An aspartate on a loop of the target, met by a salt bridge and a cluster of aromatic side chains, was the most distinctive feature of the starting interface. The target was a carbohydrate esterase family 5 protein from Botryosphaeriales, and the binder was a 117-residue nanobody. Every structure and binding outcome here was computed, not measured.

Target sequence: MPLLLPLLDLFAAAPLSVHARPTDLHTRQTSWSGDCLPVHVMIGRGTTQEYPGSLLSLADLIIQNNKDGADYEDIVYPATFDYTESTAQGYEATISQLTTYASKCPESKVVLLGYSQGAHVTGDALAGGGGGDMGAETDPVSTEIGDHVAAVVWYGDPRHMTGEPYDQGTATAEGLFPRTTAQLANLKTYADRIRSYCDLGDPVCAGGDSLEVHSSYPQSYDEKAAAWVQTKLQ

Starting nanobody: QVQLQESGGGLVQPGGSLRLSCAASGFTISDYEMRWYRQAPGEEREFVAFIMGSDSITNYADSVKGRFTISRDNGKNTLYLQMNSLKPEDTAVYFCVAFRVFETFSWGQGTQVTVSS

Structure prediction before any mutation:
Amino acid sequence: MPLLLPLLDLFAAAPLSVHARPTDLHTRQTSWSGDCLPVHVMIGRGTTQEYPGSLLSLADLIIQNNKDGADYEDIVYPATFDYTESTAQGYEATISQLTTYASKCPESKVVLLGYSQGAHVTGDALAGGGGGDMGAETDPVSTEIGDHVAAVVWYGDPRHMTGEPYDQGTATAEGLFPRTTAQLANLKTYADRIRSYCDLGDPVCAGGDSLEVHSSYPQSYDEKAAAWVQTKLQ
Amino acid sequence: QVQLQESGGGLVQPGGSLRLSCAASGFTISDYEMRWYRQAPGEEREFVAFIMGSDSITNYADSVKGRFTISRDNGKNTLYLQMNSLKPEDTAVYFCVAFRVFETFSWGQGTQVTVSS
């Protein structure tokens, strides 16, 4: 009689996987390894995006361009439609993670990348957060810590302001949550280290009605942004 | 399945007021970012106001700030736009919009507002 260690174990395999959805993404978050490298990228994802979000493509270009060593981490925050609470947590996380990295790795250069709500929270870390309906204004990160940030790239920033020296793209209108005068003053110290990409039609950064524009920045700007970031890392 | 129905438009004199309503069905408006847009003849659509989040955070286009108020009644699943101090340049078709996960706009049919000079 043939030994039938049977295909029954393989037949049973079919019913075992019916209930799982392995597309749950709580394991895709990247934390800092604890090792210092010359370049460290911090990524702020957009509302409801799974980690690391749409800026991974730009982060990969930056890492590829820095052969002496570069890595990235995700800014760990909810990125939800409970907007005041989520952005407050993103502001705190950005400052905390930036402070930790800069303190442990004082010779390293940090690159902040933010998309949509991620642009909001990384911007709040540098400028201070809050204002208007979002409550009291909060303090920016200290200039000692902020000086470790060599470059900042924002795509589709809800806090976009027209007329700033770091404005890129085709937008002629302001974002959903324009910056306060005090926050703009705080950003001046970073102005030559920021590029904020906002195109006409973006419903988040420019008062438009095109979700296609809001999703278009990687294809439109990743190569330009990566090249510019490299000039800031010299 | 998502449906938005605007109402409350009409003809009004400069300085007058109107209240627009947007009744939603097929979804719960408190789970979405809700917006008003408007489009004047021969112009591109422009943003007017939004409301979102559990704390009902809002903002407005500069052209309407201080004159218009967006609000919602979650019990009636209805979005509102209170328009005060209306000007001829406010003449437009007004649309309500629901955003679902920022990847989809769901638009109403629009309601005409005419401010005669």

Numbering is sequential along each chain, not an antibody scheme. The aspartate, target Asp209, paired with the nanobody's framework Arg45 and lay against its Tyr37, Phe105 and Trp107. CDR2 covered target Tyr83, Met134, Leu176 and Phe177, while CDR1 and CDR3 met at target Pro203. Each step mutated the best nanobody so far, the incumbent.

Step 1 was V101P in CDR3, and predicted affinity was neither gained nor lost. Valine had only grazed target Thr48 and Phe81, whereas proline rested against target His214. The new contact brought no evident benefit, and Val101 stayed.

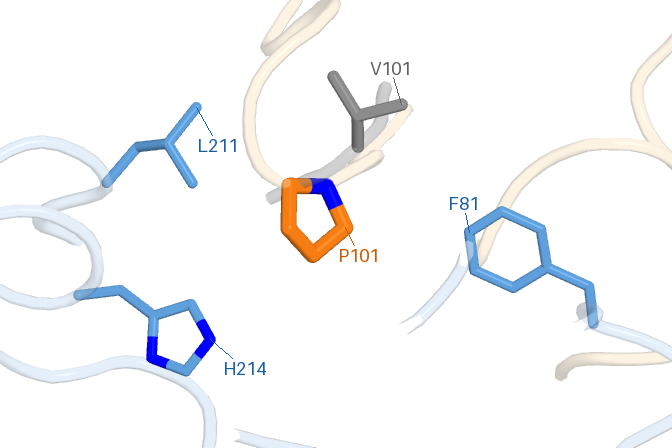
V101P near target Phe81, Leu211 and His214, with the old binder laid onto the new pose; close-ups show the old side chain gray, the new one orange and target residues blue. Here and below, any dashes link polar atoms that lie close in one sampled model; the text counts only contacts that most of the models share.

In step 2, the sequence containing F105V was predicted to bind about as tightly as the incumbent. This CDR3 phenylalanine had spanned target Pro203, Asp209 and Leu211, while valine reached only Leu211. The ring therefore seemed dispensable, but a tie left the starting design in place.

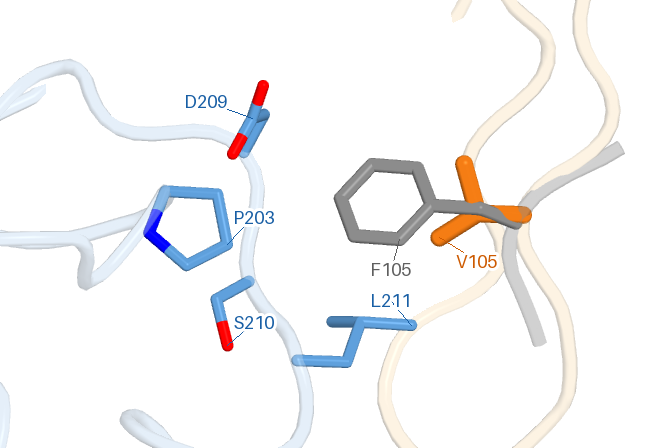
F105V beside target Pro203, Asp209, Ser210 and Leu211.

What I57L/F105I did in step 3 was strengthen predicted binding, and both mutations were carried forward. In CDR2, Leu57 kept isoleucine's contacts with target Tyr83, Met134 and Phe177 and added Asp133. Ile105 touched only target Leu211. Leucine branches farther from the backbone than isoleucine and may have fitted its largely hydrophobic patch better, but neither mutation was tested alone.

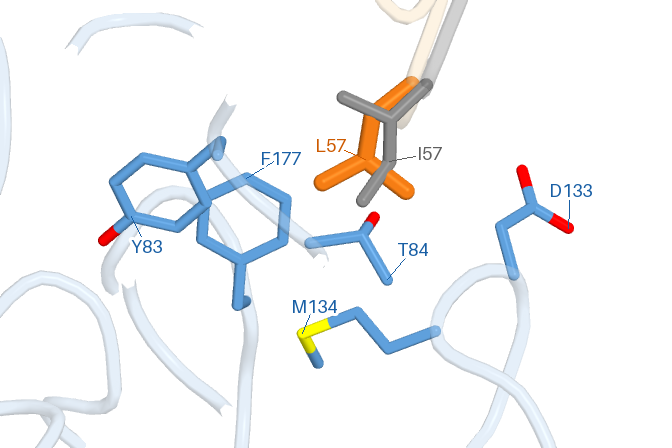
I57L among target Tyr83, Thr84, Asp133, Met134 and Phe177.

Step 4 set R35M/E103Y against the incumbent, and the predicted advantage went to the incumbent by a wide margin. Arg35 in CDR1 had lain against target Pro203 and hydrogen-bonded to its backbone. Methionine, which cannot donate that bond, touched target Leu176 instead. In CDR3, Glu103 had brushed target Leu211, while tyrosine met target Leu3. The lost hydrogen bond was a plausible cause, though either mutation could have contributed.

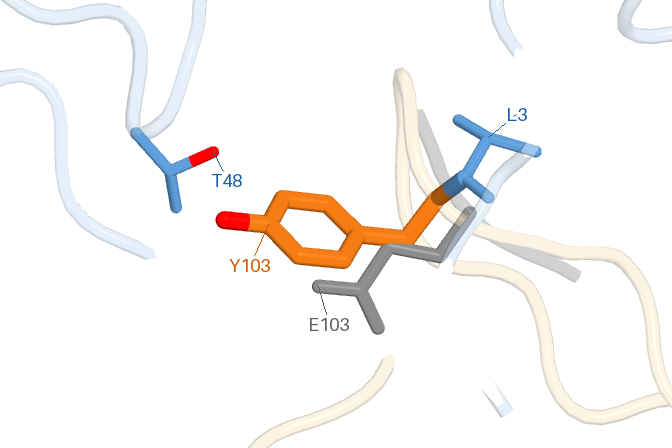
E103Y with target Leu3 and Thr48.

Engineered into the incumbent in step 5, E33Q loosened modelled binding. Both glutamate and glutamine at this CDR1 position only skimmed target Leu176, so the local contacts did not explain the drop. Elsewhere, binder Asp55 lost its hydrogen bond to the backbone of target Thr84.

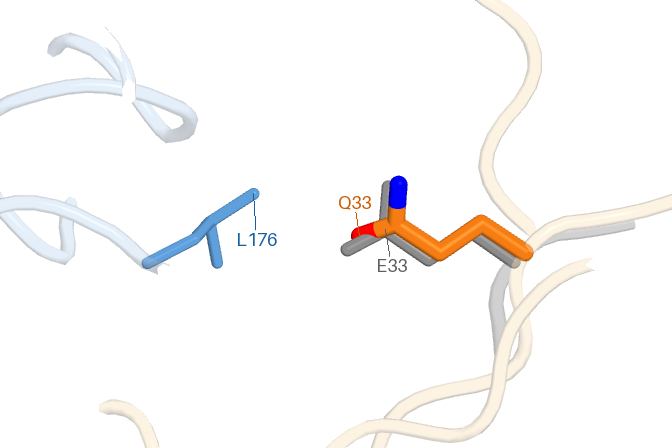
E33Q next to target Leu176.

As a result of L57R in step 6, a great deal of predicted affinity was lost. Leucine had nestled against target Tyr83, Asp133, Met134 and Phe177, but the arginine variant could not be placed reliably. A charged group was presumably costly in that greasy patch, even with an aspartate nearby.

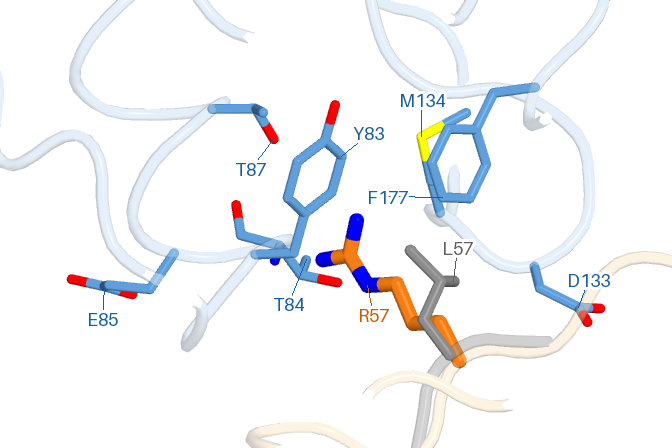
L57R laid onto the earlier design's pose, with target residues including Tyr83, Asp133, Met134 and Phe177.

In step 7, the sequence containing L57F bound more loosely in the prediction. The ring kept target Tyr83 and Phe177 but gave up Asp133 and Met134. Neighbouring CDR2 residues gained contacts with target Phe81 and Asp82 while losing others with Thr84 and Phe177, and binder Phe47 left target Gly207. Hydrophobicity alone was apparently insufficient without the right shape.

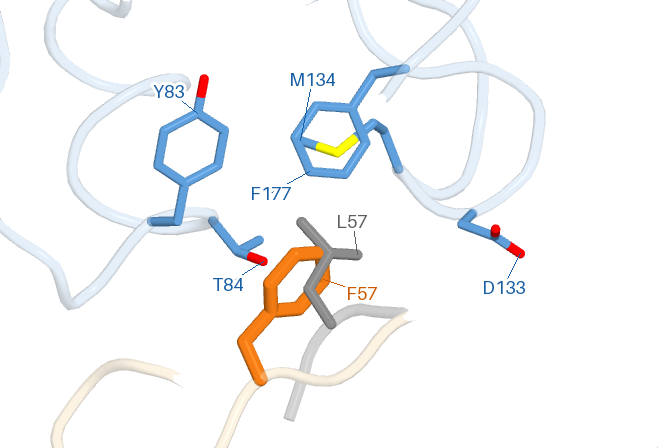
L57F amid target Tyr83, Thr84, Asp133, Met134 and Phe177.

What L57Q did in step 8 was weaken computed binding sharply. Glutamine hydrogen-bonded to target Thr84 and the backbone of Asp133, but of leucine's packing partners it retained only Phe177. Polar groups must shed water to form such bonds, which probably left too little gain to repay the lost nonpolar contact.

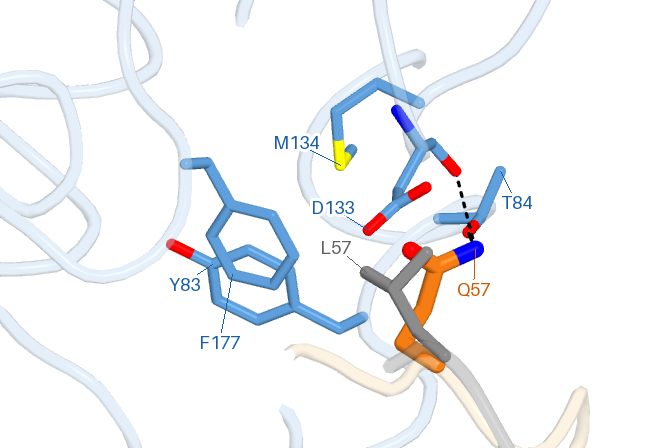
L57Q with target Tyr83, Thr84, Asp133, Met134 and Phe177.

Step 9 compared I105M with the incumbent, and the predicted advantage went to the variant, which replaced it. Where isoleucine had touched only target Leu211, the longer methionine also reached Pro203 and Asp209. Phenylalanine had done that too without beating valine, so reach was not a full explanation. Changes in CDR2 may have helped: Ser54 gained a hydrogen bond to target Asp82, and Asp55 no longer sat close to that like charge, though it lost its bond to the backbone of target Thr84.

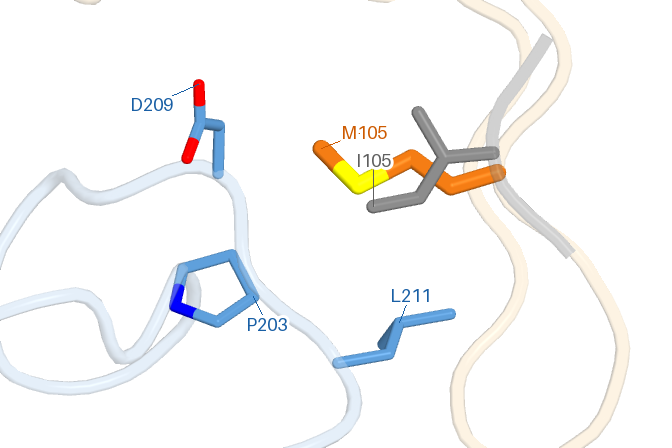
I105M alongside target Pro203, Asp209 and Leu211.

Introduced in step 10, R35E greatly loosened predicted binding. No trustworthy pose emerged, so there were no new contacts to read. Glutamate cannot replace arginine as a donor to the carbonyl of target Pro203, a shortcoming it shares with the methionine tried earlier.

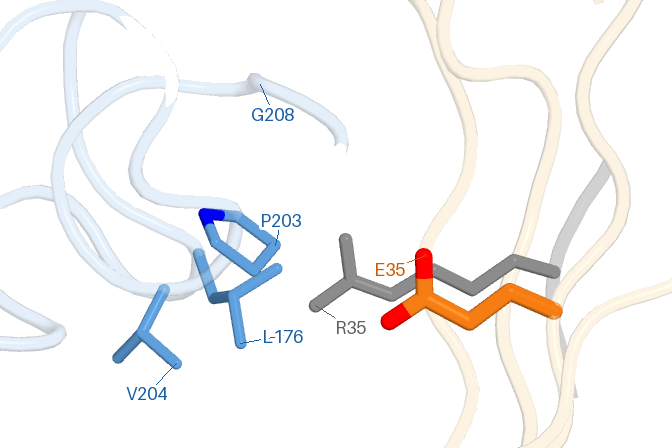
R35E near target Leu176, Pro203, Val204 and Gly208.

With M52V in step 11, a large amount of predicted affinity was gained, and the variant became the incumbent. This CDR2 methionine had contacted target Tyr83 and Phe177, whereas valine sat against Phe81 and Tyr83. Binder Glu33 gained a hydrogen bond to target Tyr83, and binder Val101 settled on target His214. The compact side chain may have let the surfaces seat better, even though binder Thr58 lost its bond to target Asp133 and binder Asp55 again approached target Asp82.

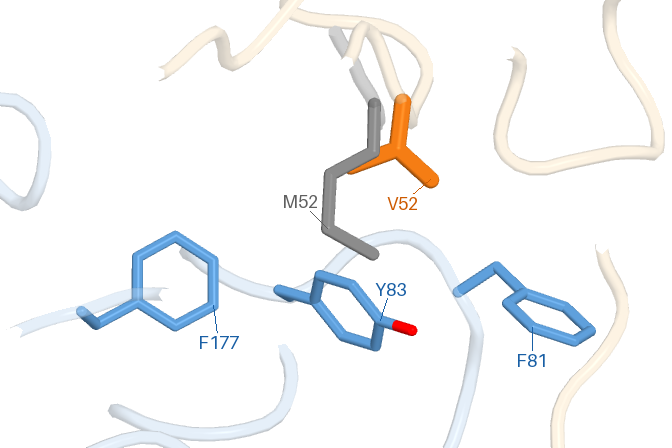
M52V beside target Phe81, Tyr83 and Phe177.

In step 12, the sequence containing S54D/F99R was predicted to bind far more loosely. Ser54 in CDR2 had hydrogen-bonded to target Asp82, and Phe99 in CDR3 had covered target Pro203 and Leu211. The variant's pose was too uncertain to interpret. An acid facing an acid and a charge on a nonpolar surface were both plausible liabilities, and this step could not separate them.

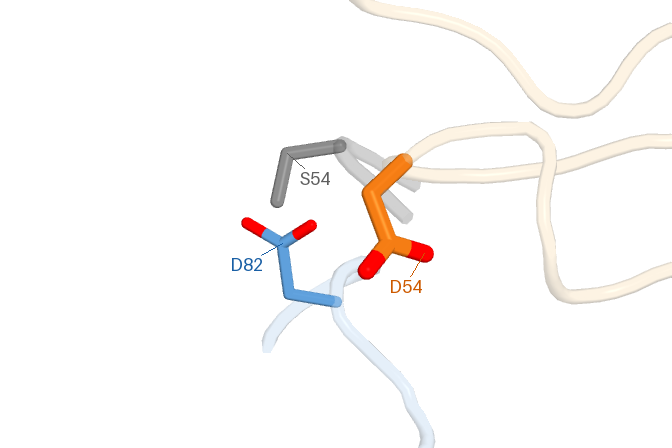
S54D laid onto the earlier design's pose, next to target Asp82.

The effect of V52Y in step 13 was to weaken modelled binding severely. Tyrosine touched target Phe81 and Tyr83, as valine had. However, binder Glu33 lost its bond to target Tyr83, binder Ser54 its backbone bond to target Asp82, and binder Arg45 its packing against target Asp209. The bulky ring probably shifted the interface, and new hydrogen bonds to target Thr84 and Asp133 did not compensate.

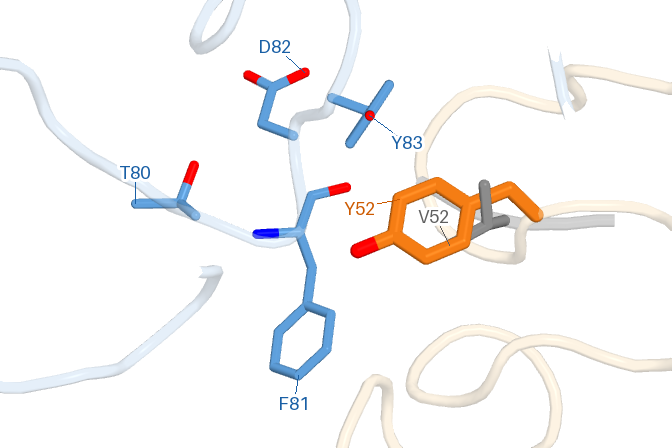
V52Y with target Thr80, Phe81, Asp82 and Tyr83.

Step 14 pitted L57P against the incumbent, and the prediction strongly favored the incumbent. Proline kept only target Phe177 from leucine's patch. Binder Thr58 gained a backbone bond to target Asp133, but binder Glu33 and Ser54 lost the same bonds as in the previous step, and binder Val101 left target Thr47. Proline likely both underfilled the site and constrained the CDR2 backbone.

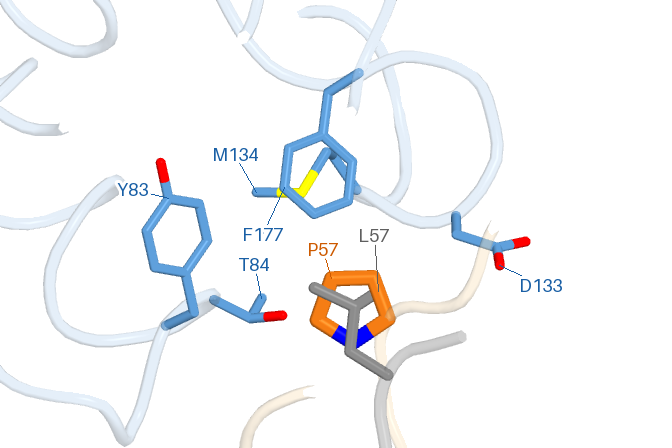
L57P among target Tyr83, Thr84, Asp133, Met134 and Phe177.

Built into the incumbent in step 15, F99Y loosened predicted binding drastically. Tyrosine retained target Pro203 and Leu211 and added Val204, but binder Phe102 lost target Gly46 and Ser116, and binder Arg45 no longer packed against target Asp209. The extra hydroxyl may have been hard to accommodate in these nonpolar surroundings without displacing CDR3.

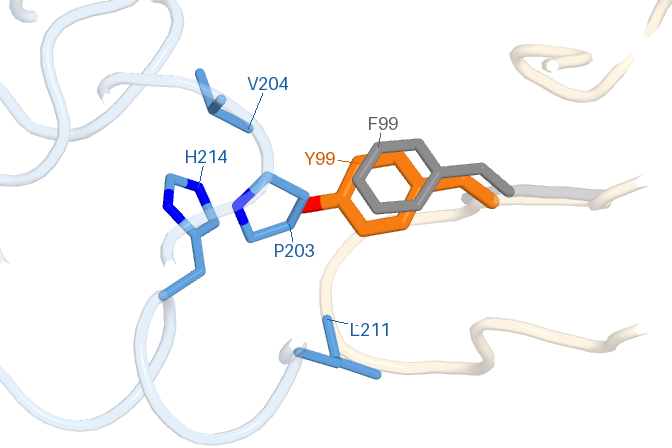
F99Y near target Pro203, Val204, Leu211 and His214.

The best design overall was the one from step 11, carrying M52V/I57L/F105M relative to the start. It was predicted to bind far better than the starting nanobody, with a confidently modelled interface.

Final nanobody: QVQLQESGGGLVQPGGSLRLSCAASGFTISDYEMRWYRQAPGEEREFVAFIVGSDSLTNYADSVKGRFTISRDNGKNTLYLQMNSLKPEDTAVYFCVAFRVFETMSWGQGTQVTVSS

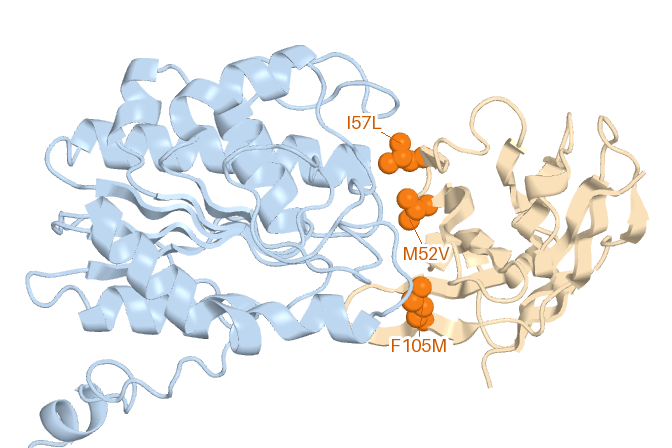
The whole final complex, with the target pale blue, the binder pale orange and the side chains that differ from the start as orange spheres.

For this target, the predictions favored closely fitted aliphatic side chains in CDR2: a small valine at binder position 52 against target Phe81 and Tyr83, and leucine at 57 against target Tyr83, Asp133, Met134 and Phe177. In CDR3 they favored phenylalanine at 99 over target Pro203 and Leu211, and methionine at the more tolerant position 105. Around this packing, the best model held polar links from binder Arg35 to the target's Pro203 backbone, from Glu33 to target Tyr83, from Ser54 to target Asp82, and from the never-mutated Arg45 to target Asp209.

The predictions disfavored tyrosine at binder positions 52 and 99, arginine, glutamine, proline or phenylalanine at 57, replacing Arg35, and turning Glu33 into its amide. New hydrogen bonds did not rescue variants that disturbed the fit of CDR2.